# Editing a minibinder against shikimate kinase

The target was shikimate kinase from Mycobacteriales.

Target sequence: MIPAMPHVCQDVLGIERESLPVLVVAGAAGSGKTTLGRELARRLGTALLDLDTLTNPLLDELDSMIEGPHWNSAGPHSERIRAGRYAVVRAAARDLVQLGQRPVLVAPFTRELTGAPEWTLLVNELSPAATKVIHVDGSPELLARRRAARGADRDAHRPVDPPARTPRIPHLRVDAELTTAQQADLVVRELGLS

Starting binder: SSSRWEGDKEEFKRYNLKTAKEYAEKGEFRYSANLLRQIQEYASDEEKKAFVDFALEKAKDSPEARKFLLAFFANSSNETLRKYAEKLAKQ

This is the structural model for those sequences.
């Protein structure tokens, strides 16, 4: 029988001690999720894996080859592009978890947050790390004002993000109106992080 | 200042517990145990212990799977799982 160790997991089977989760920081465009994710990563001393940062530079170079901007959800390759973008985030996160790290992931995670098979895919690729979901959300009134201010742009070729959906899976709701420091304080306190 | 935790905890627990049992039936004990971890805060002590018993029964013909499951739960942040796994490991 292998005795349990206090804060260092000696594990013949590669099991890591459950002490720090991978944080999944989600929210609509303009919510401030990236700024929060960066601050959380700074406080926890861990990596930040942002969907846009990781994938847009390559996709920007490929726009002319894929017959339209990669962000266009009505485009002919949108499902495969989404699948590829999220696969990049999962692969990077898996490498870091296997090195004993617990990165902060930033993306909308719209499908994952419904509890669909994409959630199972995400958390099992990150096994054995625990996962905690933070959703940066504003009041309906604030989001409407922010969307209205952004919707003054009438460029029809750039799709507008769909309205934010309340995640169906358990999550910590974080108000978009709080300062980043207040948001991070809330997350650290509610999740018992140090 | 209502609860800042949201989502359908019962549906989430039910879906993941069902899926975790399916993985255990297939012999995928790492994925099975990981999904239980995701819902450990929403499950009763009885549900958690019952799952451990279920997974160990499915692992009964694999000493390596049994060792893995007991070690996984003995390192859990959840006190019920940790104490239960430690108890079973001493038998």
């Amino acid at each position: 029988m292998i005795p349990a160790m206090p804060h260092v997991c000696q594990d013949v089977l590669g099991i890591e001690r459950e002490s720090l989760p991978v944080l999944v920081v989600a929210g609509a465009a303009g919510s401030g999720k990236t700024t929060l994710g960066r601050e959380l990563a700074r406080r926890l001393g861990t990596a930040l894996l942002d969907l846009d940062t990781l994938t847009n530079p390559l996709l920007d170079e490929l726009d002319s080859m894929i017959e339209g901007p990669h962000w266009n959800s009505a485009g002919p390759h949108s499902e495969r592009i989404r699948a590829g973008r999220y696969a990049v985030v999962r692969a990077a996160a898996r490498d870091l978890v296997q090195l004993g790290q617990r990165p902060v992931l930033v993306a909308p995670f719209t499908r994952e947050l419904t509890g669909a098979p994409e959630w199972t895919l995400l958390v099992n690729e990150l096994s054995p790390a625990a996962t905690k979901v933070i959703h940066v959300d504003g009041s309906p009134e604030l989001l409407a004002r922010r969307r209205a201010a952004r919707g003054a742009d009438r460029d029809a070729h750039r799709p507008v993000d769909p309205p934010a959906r309340t995640p169906r899976i358990p999550h910590l709701r974080v108000d978009a109106e709080l300062t980043t420091a207040q948001q991070a304080d809330l997350v650290v306190r509610e999740l018992g992080l140090s | 200042s209502s609860s800042r935790w949201e989502g359908d905890k019962e549906e989430f627990k039910r879906y993941n517990l069902k899926t975790a049992k399916e993985y255990a039936e297939k012999g995928e004990f790492r994925y099975s145990a990981n999904l239980l971890r995701q819902i450990q805060e929403y499950a009763s002590d009885e549900e958690k212990k019952a799952f451990v018993d279920f997974a160990l029964e499915k692992a009964k013909d694999s000493p390596e799977a049994r060792k893995f499951l007991l070690a996984f739960f003995a390192n859990s942040s959840n006190e019920t799982l940790r104490k239960y796994a430690e108890k079973l490991a001493k038998q």

All structures and effects on binding described here were computed predictions, not measurements.

## Helices 2 and 4 and the N-terminal loop

Predicted binding after A71L remained comparable to that of the starting design, which stayed the incumbent. In binder helix 4, A71 had only grazed target I15, whereas the longer leucine rested against target L13. This nonpolar contact brought no evident benefit.

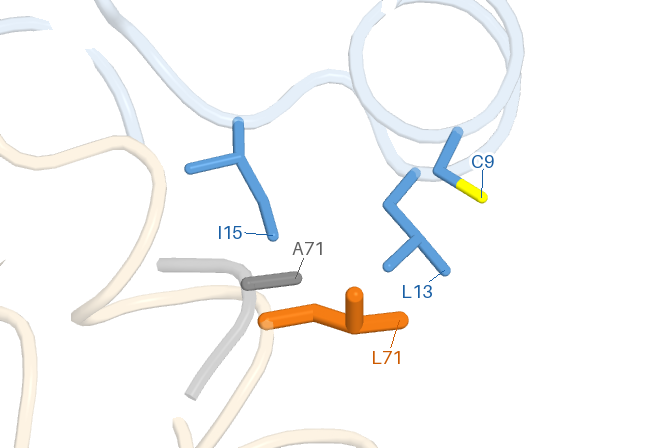
A71L near target C9, L13 and I15, with the old side chain gray, the new one orange and target residues blue. Each close-up shows one of several predicted models, with close polar atoms joined by dashes; only those that persist from model to model count as bonds in the text.

The mutant D8L/R37G was predicted to suffer a large loss in affinity. Binder D8, in the N-terminal loop, had shared a backbone hydrogen bond with target R168. R37, in binder helix 2, had lain against target E18 and P128, forming a salt bridge with the first and a hydrogen bond to the backbone of the second. The mutant could not be placed reliably on the target. Glycine lacks a side chain and weakens helices, making R37G a plausible cause, although D8L may have contributed.

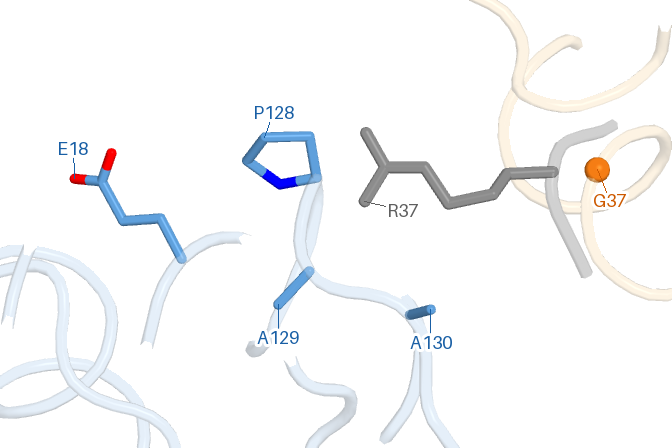
R37G beside target E18, P128, A129 and A130.

With E6V/A65S, the binder was expected to bind more readily, and this mutant became the incumbent. Valine, which suits extended backbones, preserved the loop's hydrogen bonds to target H171 and its packing against target H171 and R173. In binder helix 4, S65 brushed target Q10, where alanine had made no lasting contact. Elsewhere, binder T19 and Y23 gained contact with target I2. The small local changes did not reveal which edit helped.

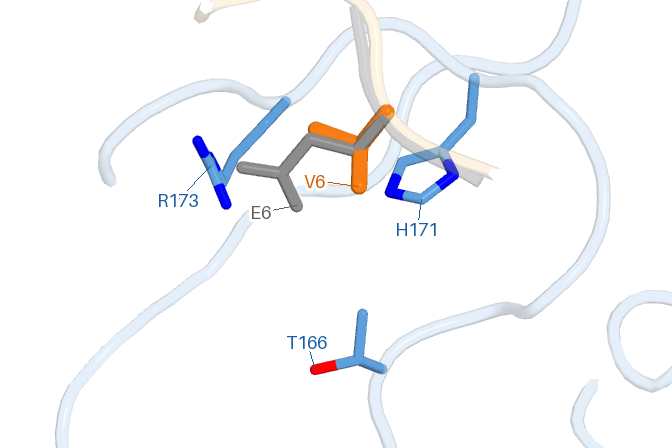
E6V beside target T166, H171 and R173.

## The helical face

Relative to the incumbent, Y31E/F72L made the modelled interaction weaker. Y31, in binder helix 2, had touched target M5, P6, V8 and N124 and hydrogen-bonded to the P6 backbone; glutamate kept only the N124 contact. In helix 4, leucine lost the light contacts of F72 with target I15 and P128. Binder T19 and Y23 also let go of the target's N-terminus. A broad aromatic ring probably suited that largely nonpolar stretch better than a carboxylate, but neither edit was tested alone.

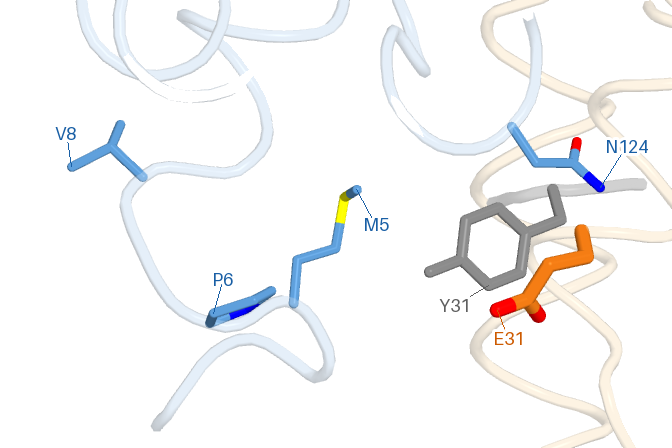
Y31E among target M5, P6, V8 and N124.

Computed binding after E41W/N75R deteriorated sharply. E41, in binder helix 2, had formed a salt bridge with target K132. N75, in helix 4, had fitted along target I15, E16 and R17, hydrogen-bonding to the backbone at R17 and E18. Neither replacement held a contact. Tryptophan could not supply the negative charge, and arginine was perhaps too long, or repelled by target R17.

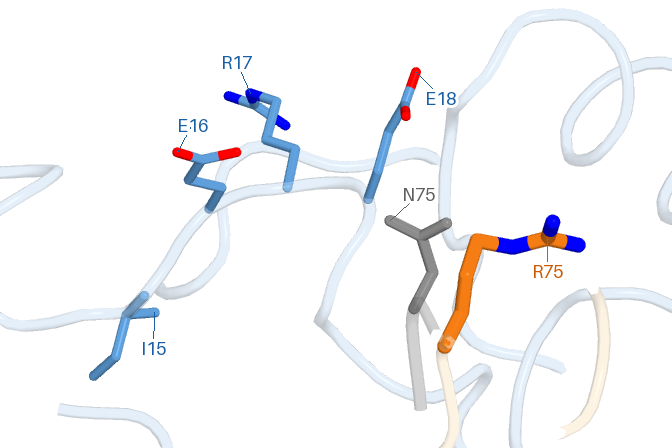
N75R alongside target I15, E16, R17 and E18.

The prediction for E22K/R30Q was a large loss in affinity. In binder helix 1, lysine gave up the contact of E22 with target I2. R30, in helix 2, had spanned target V8 and S127 and made hydrogen bonds with target C9 and Q10; the shorter glutamine made only a hydrogen bond to S127. Binder T19 and Y23 also lost target I2, suggesting that the pair of edits loosened the hold on the target's N-terminus.

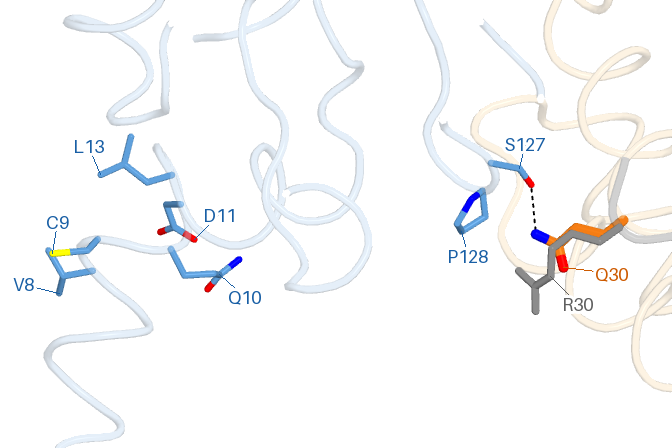
R30Q with nearby target residues, including V8, C9, Q10 and S127.

Carrying F12D/S76T, the binder was expected to bind far less readily. F12, in binder helix 1, had nestled against target W119, I169 and P170, while binder loop residue S76 had only skimmed target E18. No dependable bound structure emerged for the mutant. Burying aspartate against a hydrophobic patch is costly, so F12D was the likelier cause, though its effect was not isolated.

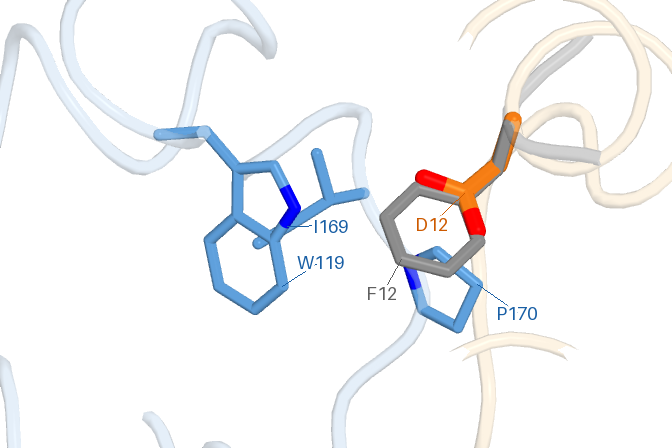
F12D, overlaid on the earlier design's pose, with target W119, I169 and P170.

Compared with the incumbent, Y23F/R30Q weakened the predicted interaction. Y23, in binder helix 1, had contacted target I2, M5 and T120 and hydrogen-bonded to the backbone of target P3. Phenylalanine, lacking the hydroxyl, kept only T120. Binder Q30 again bonded only to target S127, and binder G27 and E28 lost hydrogen bonds to target Q10 and H7, respectively. Either edit could have helped release the target's N-terminus.

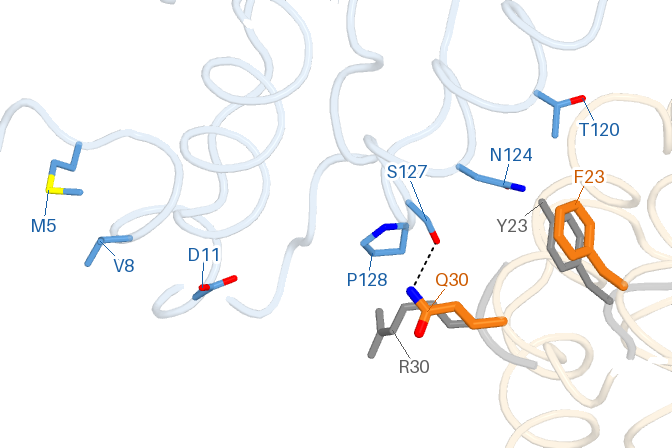
Y23F and R30Q with target residues including M5, V8, T120, N124 and S127.

Modelled binding after N16T/F72N deteriorated greatly. N16, in binder helix 1, had lightly touched target W119, as F72 in helix 4 had touched target I15 and P128. Both replacements lost these contacts, and binder V6 lost one hydrogen bond to target H171. Such modest contacts hardly explained so large an effect; a β-branched threonine in one helix or a polar asparagine in the other may have disturbed the binder's own packing.

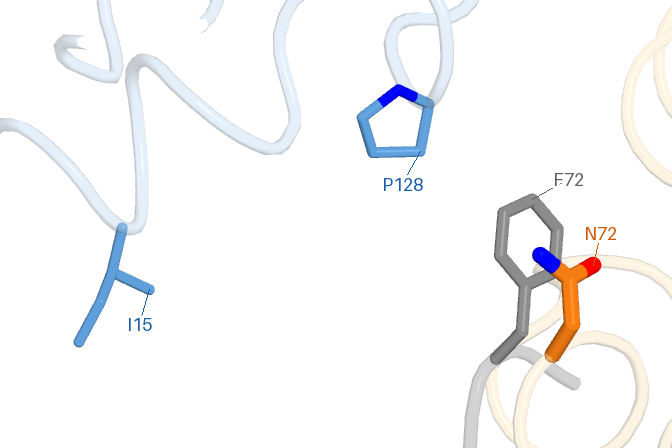
F72N near target I15 and P128.

For E22L/R30Q, the prediction was no real difference in affinity, and the incumbent stood. Binder L22 preserved the contact with target I2, and binder Q30 now reached target V8 as well as S127. Binder Y15 gained a hydrogen bond to target T120, while binder G27 and F29 lost theirs to target Q10. R30Q was therefore tolerable with a suitable partner. Since this mutant differed from E22K/R30Q only at position 22, leucine apparently suited the nonpolar I2 much better than lysine did.

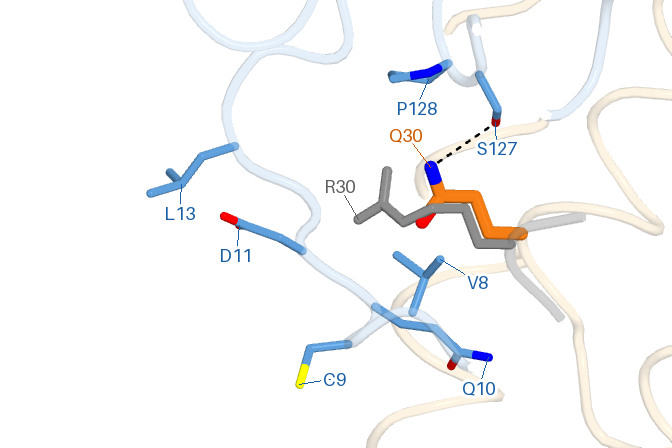
R30Q amid target residues including V8, Q10, D11 and S127.

## The E18 loop of the target and the binder's supporting helices

With K48L/S77K, the binder was predicted to bind more readily, and both edits were carried forward. Position 48, in binder helix 3, made no persistent target contact before or after. At binder loop position 77, lysine gave up serine's side-chain hydrogen bond to target E18 but kept the backbone bond and packing. It also reached target S19 and hydrogen-bonded to its backbone, while binder Q38 gained a bond to the backbone of target A129. Lysine's reach may have helped, although K48L could have acted through the fold. Binder T19 and Y23 lost target I2 here too, so those contacts appeared dispensable.

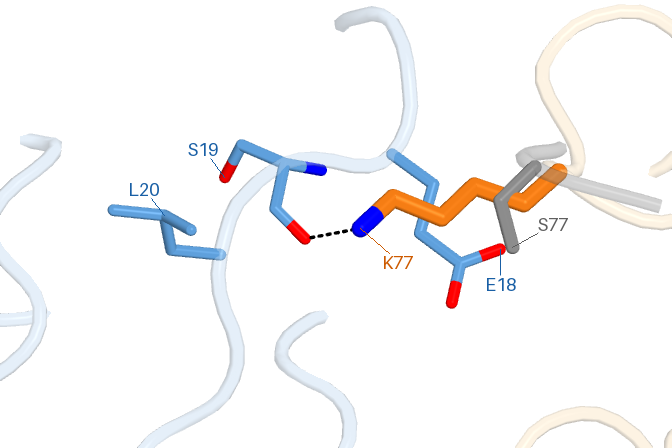
S77K beside target E18, S19 and L20.

Relative to this new incumbent, L36V made the computed interaction stronger, and it too was kept. Neither leucine nor valine at this helix 2 position maintained contact with the target, so contacts did not explain the gain. The smaller side chain may have adjusted the seating of the helix carrying binder R37 and Q38.

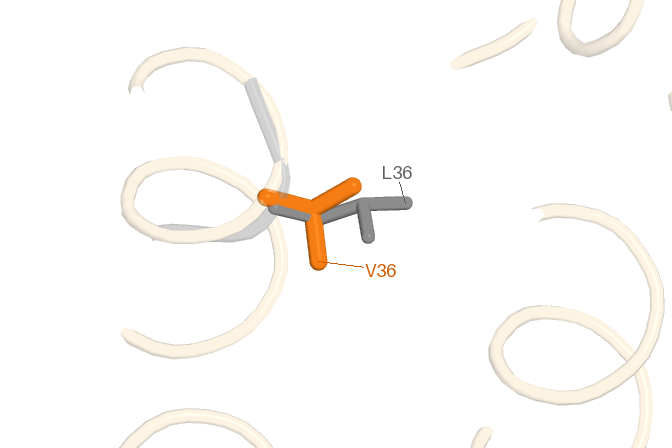
L36V, with no target residue near enough to be drawn.

Predicted binding after Q40N/S76Y deteriorated severely. Q40, in binder helix 2, had hydrogen-bonded to target E18; asparagine, one methylene shorter, did not. Tyrosine at loop position 76 lost serine's faint contact with the same glutamate, and binder Q38 lost its bond to target A129. Insufficient reach, excess bulk or both may have upset the fit around E18, despite new contacts from binder N34 and L35.

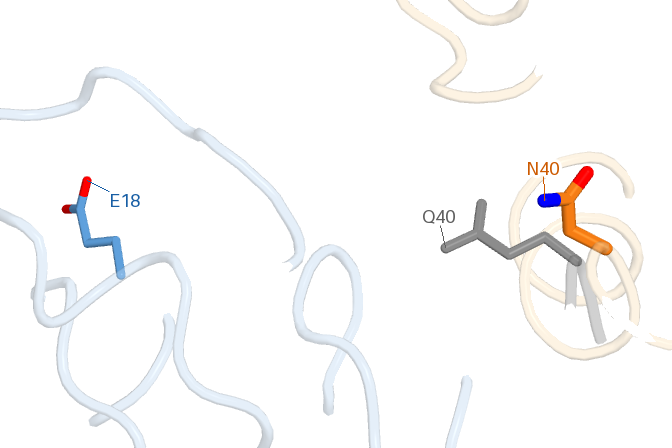
Q40N near target E18.

## The backbone pairing around target H171

The reversion V6E was predicted to make no real difference in affinity, so valine stayed. Both residues paired with the backbone of target H171 and lay against target H171 and R173. The backbone thus seemed to matter more than the choice between these side chains. This hinted that A65S had contributed to the earlier gain, although the surrounding design had since changed.

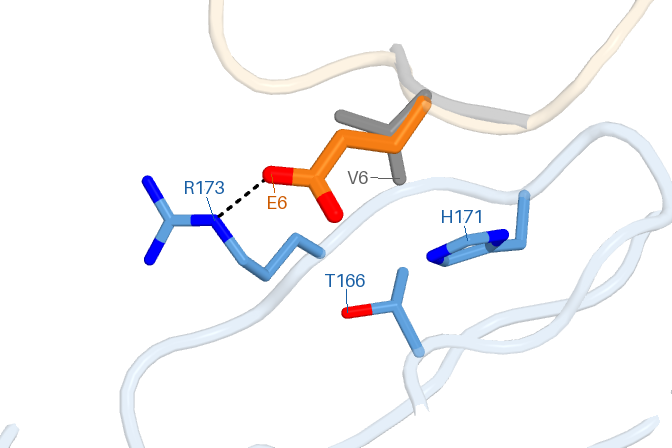
V6E beside target T166, H171 and R173.

Bearing G7N/R82W, the binder was expected to bind far less readily. Binder loop residue G7 had run lightly along target P167 to H171, and R82, in helix 5, had sat near the like charge of target R17. The mutant's position on the target was too uncertain to assign contacts. Removing a repulsion should help in principle, so the loop may have needed glycine's small size and flexibility; alternatively, tryptophan may have disrupted helix 5.

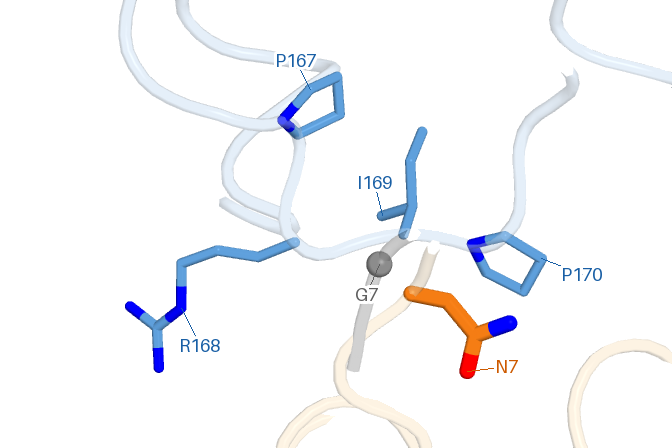
G7N alongside target P167, R168, I169 and P170.

## The interface as a whole

The best design carried E6V/L36V/K48L/A65S/S77K. It had a confidently modelled interface and was predicted to bind far better than the starting binder.

Final sequence: SSSRWVGDKEEFKRYNLKTAKEYAEKGEFRYSANLVRQIQEYASDEELKAFVDFALEKAKDSPESRKFLLAFFANSKNETLRKYAEKLAKQ

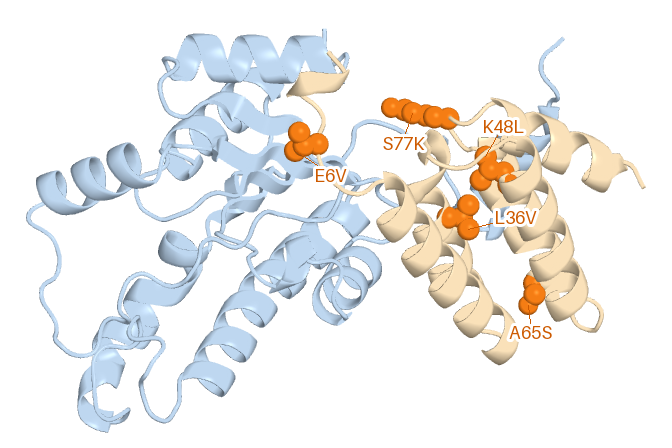
The final complex, with the target pale blue, the binder pale orange and side chains that differ from the start as orange spheres.

The predictions favored a binder loop whose backbone paired with target R173, H171 and R168 through positions 4, 6 and 8, with glycine at 7 and either valine or glutamate at 6. Aromatic side chains covered the neighboring surface: binder W5 on target L172 and L191, binder F12 on target W119, I169 and P170, and binder Y23 and Y31 near target T120 and N124.

Around target E18, they favored polar side chains of suitable reach, namely binder R37, Q40, N75 and K77. They also favored an acid at binder position 41, opposite target K132, and valine at 36, away from the contact surface.

The changes to avoid, on these predictions, were acids in place of binder F12 or Y31, shorter side chains at 37 or 40, loss of the ring at 72, lysine at 22, and added bulk at 7, 41, 75 or 76. These cautions came from paired edits, so most could not be pinned to a single position.